# Side-chain substitutions in a minibinder against a topology modulation protein

The binder covered a largely helical surface of a topology modulation protein, where aromatic and aliphatic side chains were bordered by basic residues and loops. All structures were computed, and effects on binding were judged from these models rather than measured.

Target sequence, possibly one domain of the protein: MDRIAIIGSAGSGKSTLALQIAKLIDLPLYHLDRLFWKPGWVETPKPEFSLIVEEVAKKKQWIIDGNYSRTIDIRLEAADLIIFLDYSKHLCVFRALKRSMLHRNKNRPDITEGCKEKFDMEFYKWIWDFPNRNRDKIVLALSKLKEKKKIFVFKHPKELKKWIEKFPGNI

Starting binder, 82 residues: QLEEVLELLFKAFDEVEDSPDPEEIREAFDKAEDELSEVTGITPEEIRKKFRRPFGSEKGFNREDLLEYLLAIMIYLFFKLR

In the starting model, binder helix 1 lay along target L91, F94, K98, M101 and L102, while helix 4 ran from target H90 and W128 past L97 to F119. Each design was made from, and compared with, the best design up to that point, called the parent.

## E64R/E68Y

Both substitutions replaced glutamates in binder helix 4, where E64 lay against target H90 and E68 against target W128. Binding with E64R/E68Y was predicted to worsen. The binder could not be placed reliably on the target, so no contacts explained the result and neither substitution could be singled out. The starting design remained the parent.

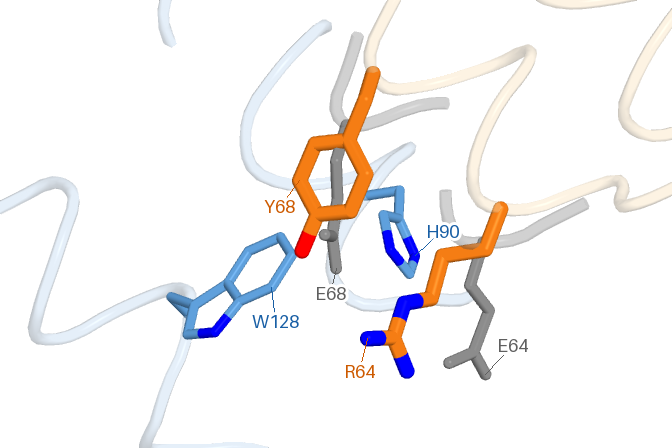
E64R/E68Y near target H90 and W128, with old side chains in gray, new ones in orange and target residues in blue. These views use one predicted model apiece and draw its polar contacts as dashes; the text counts only contacts that most of the models share.

## E68T

Binder E68, which rested against target W128, was shortened to threonine. The predicted effect was a much tighter hold on the target. T68 only grazed target H90 and W128, so added contact did not account for the gain. A small, neutral side chain may have been easier to accommodate beside these rings than a carboxylate, which is costly to shield from water. E68T was carried forward.

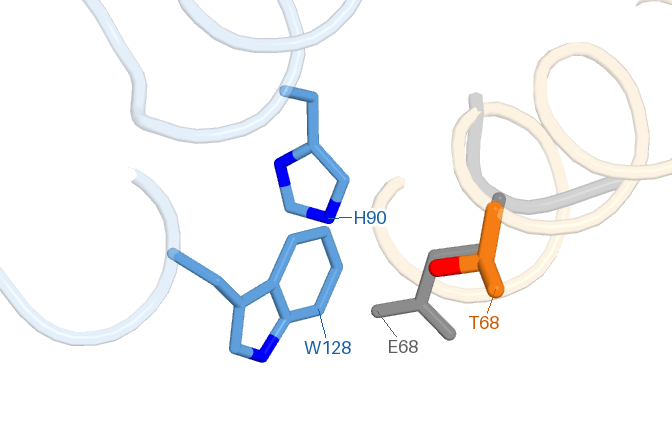
E68T beside target H90 and W128.

## L81M/R82Q

At the binder's C-terminus, L81 had no persistent contact with the target, and R82 lay close to the similarly charged target R104. When L81M/R82Q was introduced, the complex was predicted to be tighter. Neither new residue made a lasting contact. Relief of repulsion between the arginines was a plausible cause, although R82Q was not tested alone. Both substitutions were retained.

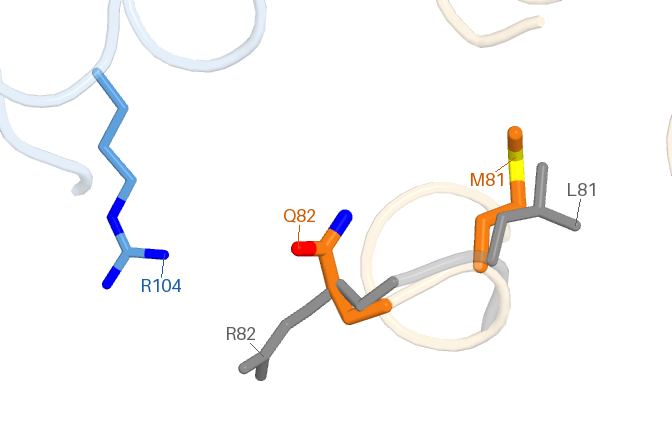
L81M/R82Q near target R104.

## F78M/F79Q

Near the end of binder helix 4, F78 contacted target M101 and F119, and F79 also touched F119. Against the target, F78M/F79Q made for a better binder in the predictions. M78 kept the earlier contacts and added target L97 and S100, while Q79 stayed against F119.

The binder also shifted. Its E3 gained a salt bridge to target R104, F10 reached target K98, and E64 gained a backbone hydrogen bond with target H90. Binder L2 lost target M101, and both L2 and L6 lost target L102. Flexible side chains may have let the helix settle more closely than the rigid rings had, but their separate contributions were unresolved. This design became the parent.

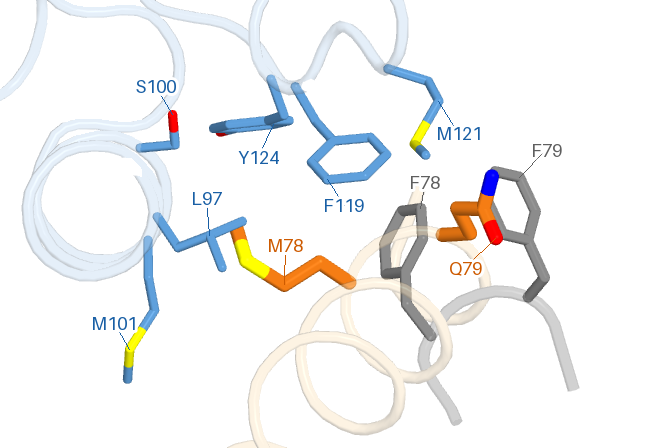
F78M/F79Q, with the old binder overlaid on the new pose, among target L97, S100, M101, F119, M121 and Y124.

## M74V

Binder M74, in helix 4, lay against target F94 and L97. The M74V variant was predicted to lose much of its affinity. V74 touched L97 but no longer F94, and the parent's E3–R104 salt bridge and E64–H90 hydrogen bond (binder residue first) disappeared. Valine was probably too short to span this hydrophobic patch, and its branching is also less favorable in a helix. The substitution was discarded.

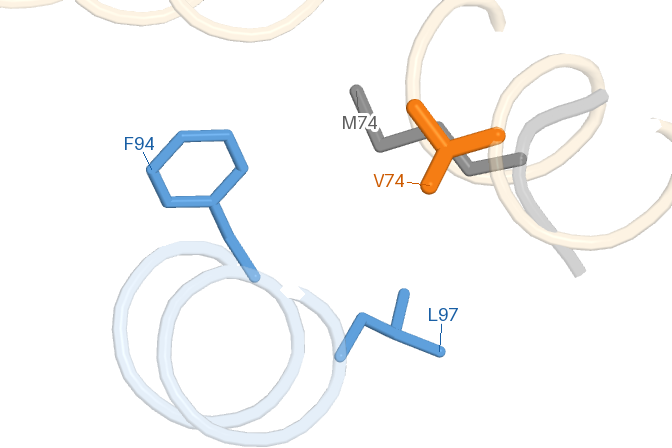
M74V against target F94 and L97.

## M81W

In the parent, binder M81 sat at the end of helix 4 and just brushed target R104. Predicted binding worsened sharply with M81W. The tryptophan made equally little contact with R104, and binder E3 lost its salt bridge to that residue. The bulky ring may have disturbed this edge of the interface, but the contacts did not explain the size of the effect. M81 was kept.

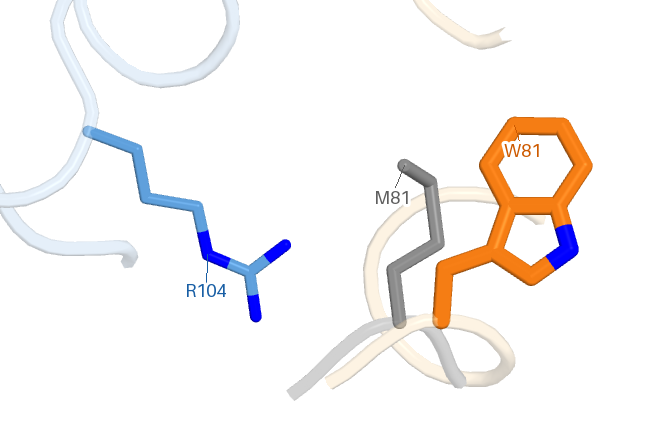
M81W beside target R104.

## E64N

Binder E64 lay against target H90 and shared a backbone hydrogen bond with it. With asparagine here, the computed hold on the target was looser. N64 still touched H90, but the hydrogen bond was lost, as were the E3–R104 salt bridge and the contact of binder F13 with H90. Binder M74 gained target M101. The shorter, neutral side chain may have positioned this end of the helix less well, and E64 was retained.

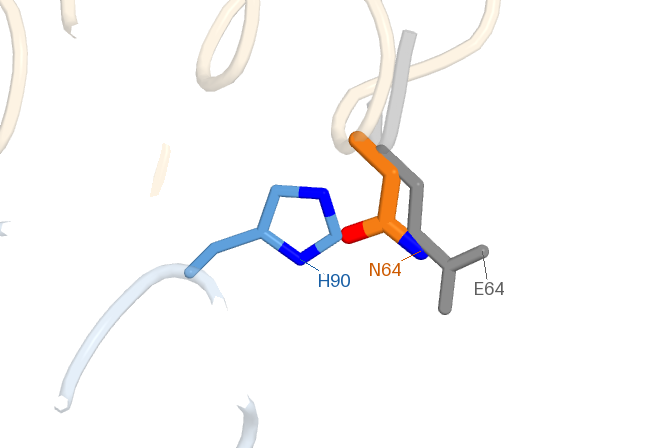
E64N next to target H90.

## M74Q

Binder M74, which spanned target F94 and L97, was replaced with a polar residue of similar length. When M74Q was introduced, the modelled complex was weaker. Q74 kept F94 but lost L97, while binder D14 gained contact with F94. The penalty was smaller than for valine, suggesting that this position needed both reach and nonpolar character, of which glutamine supplied only the first. The parent was unchanged.

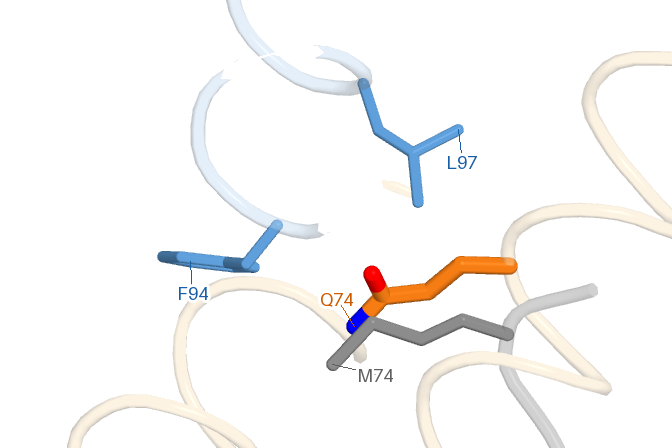
M74Q against target F94 and L97.

## F13M/L71F

Binder F13 in helix 1 contacted target H90, L91 and F94, and binder L71 in helix 4 contacted H90, V93 and F94. F13M/L71F made for a much worse predicted binder. The modelling gave no dependable arrangement of the complex. Removing a ring from one helix and adding one to the other may have spoiled their joint fit around H90 and F94, but the effects could not be separated. Neither substitution was kept.

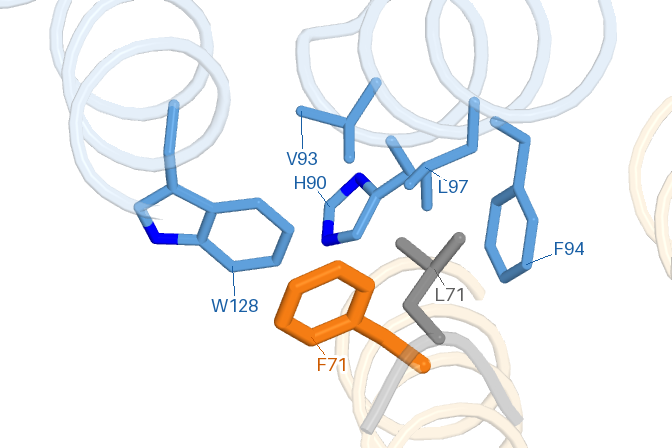
L71F among target H90, V93, F94, L97 and W128.

## T68I

In the current parent, binder T68 hydrogen-bonded to target H90 and lay against W128. The T68I variant showed a large loss of predicted affinity. I68 touched both target rings but had no hydroxyl for the hydrogen bond, and the E64–H90 bond was lost too. Together with the earlier result for glutamate, this suggested that the site suited a small, neutral, polar group. T68 stayed in place.

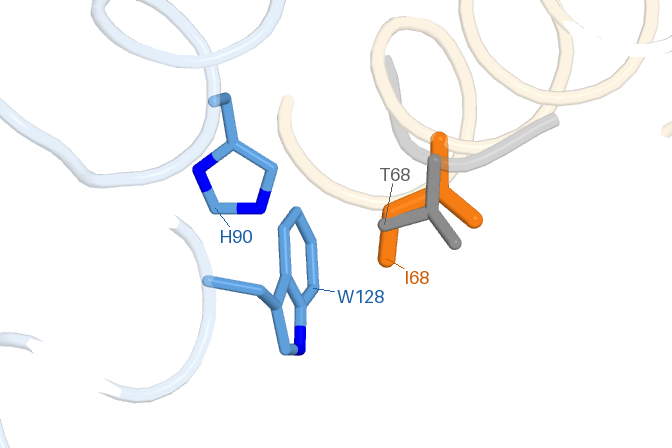
T68I beside target H90 and W128.

## F13V/Q82N

Binder F13 covered target H90, L91 and F94, and the terminal Q82 now rested against target F119. Binding with F13V/Q82N was predicted to worsen greatly. V13 reached only F94, whereas N82 kept F119 and added a hydrogen bond to target R104. Binder L70 and L71 gained target F94 and W128, respectively, but the E3–R104 salt bridge and the hydrogen bonds of binder E64 and T68 with H90 were lost. Reduced coverage at position 13 was the likelier cause, though it was not isolated. The pair was dropped.

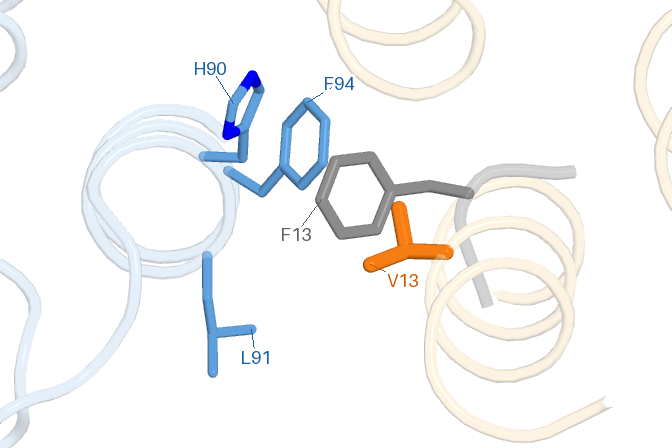
F13V near target H90, L91 and F94.

## F13M/Q82L

This design placed flexible, nonpolar side chains at binder F13, which contacted target H90, L91 and F94, and at Q82, which contacted target F119. The predicted hold on the target was far looser. The binder's placement was too uncertain to assign contacts. Both designs containing F13M behaved this way, which implicated loss of the ring without excluding the accompanying substitutions. The parent was retained.

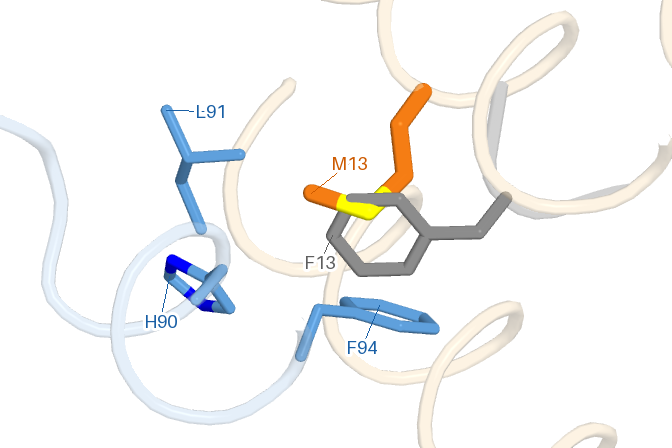
F13M near target H90, L91 and F94.

## E64V/Q82W

These substitutions altered opposite ends of the binder's contact surface, where E64 met target H90 and Q82 met target F119. When both were introduced, the computed complex was weaker. W82 spread across target S100, R104, K118 and F119, but V64 retained only marginal contact with H90 and no hydrogen bond. As with E64N, a poorer interaction with H90 may have been responsible, leaving the value of W82 alone unknown. Neither was carried forward.

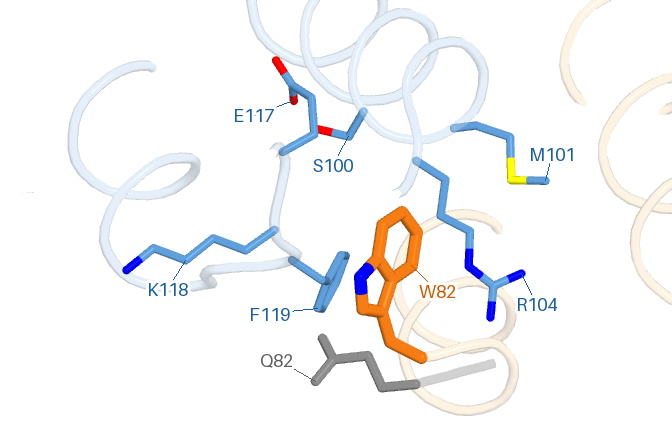
Q82W among target S100, M101, R104, E117, K118 and F119.

## E17F

Binder E17, in helix 1, made only glancing contact with target L91 and H156. E17F left predicted binding about the same. F17 lay against target L91, H156 and P157, and binder D14 gained target F94, but the E3–R104 and D18–K158 salt bridges were lost. New nonpolar contact may have roughly offset the lost charge pairs. The parent was not replaced.

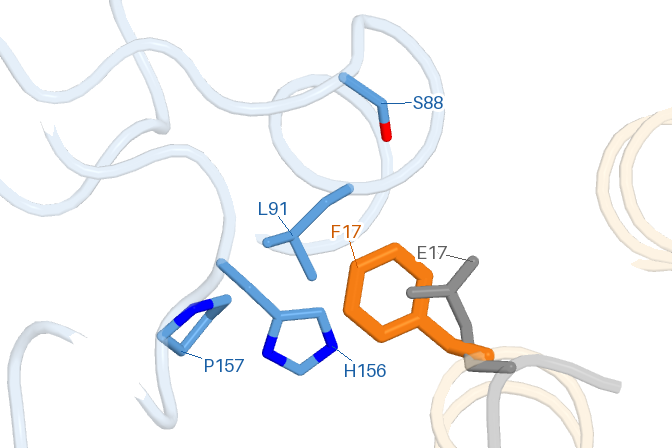
E17F near target S88, L91, H156 and P157.

## F13Q/M81N

Polar amides replaced binder F13, which lay on target H90, L91 and F94, and binder M81, which skimmed target R104. The F13Q/M81N variant was predicted to lose affinity markedly. Q13 touched only F94, N81 stayed peripheral, and the binder shifted. Binder M74 gained target M101, but I75 lost target L97, and the E3–R104 and E64–H90 interactions disappeared. Glutamine probably could not cover the patch as phenylalanine had, although M81N may have contributed. The pair was discarded.

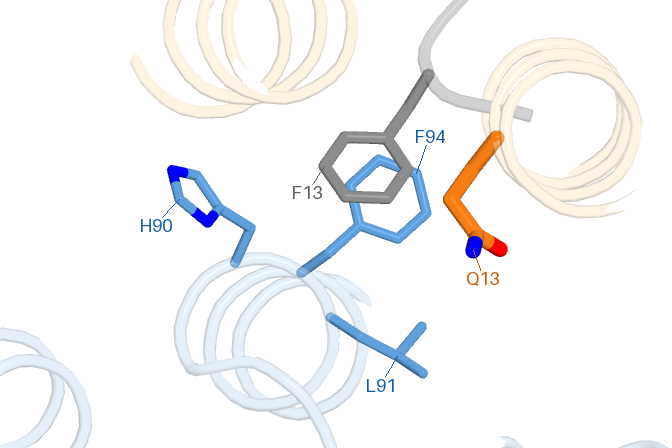
F13Q near target H90, L91 and F94.

## What the predictions favor at this surface

The best design overall carried E68T/F78M/F79Q/L81M/R82Q. It was predicted to bind far better than the starting design, and its interface was modelled with confidence.

Final binder: QLEEVLELLFKAFDEVEDSPDPEEIREAFDKAEDELSEVTGITPEEIRKKFRRPFGSEKGFNREDLLTYLLAIMIYLMQKMQ

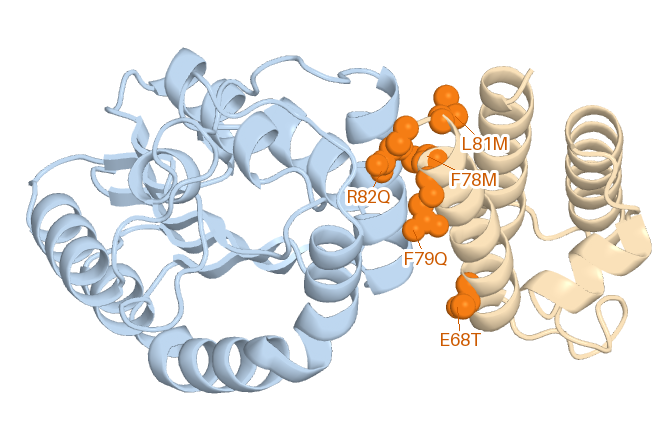
The final complex, with the target in pale blue, the binder in pale orange and the side chains that differ from the start as orange spheres.

The predictions favored nonpolar coverage of target L91, V93, F94, L97 and M101, supplied by binder L6, F10, F13, L71, M74, I75 and M78. Position 74 was best served by a long, nonpolar side chain spanning F94 and L97. Position 13 appeared to need its aromatic ring, since every design lacking it fared much worse, although each carried a second substitution.

At target H90 and W128, the models preferred a small hydrogen-bonding residue at binder position 68 and glutamate at 64. Near target F119 and R104, they favored flexible, neutral residues at binder positions 78, 79, 81 and 82, with the evidence coming mostly from paired substitutions. Binder E3 and D18 paired with target R104 and K158 at the edges, though E17F lost both bridges with no clear net cost.

The predictions argued against a short or polar residue at binder position 74, glutamate or isoleucine at 68, tryptophan at 81 and, probably, a positive charge beside target R104. They did not favor extra peripheral contact gained at the expense of the fit around target H90 and F94.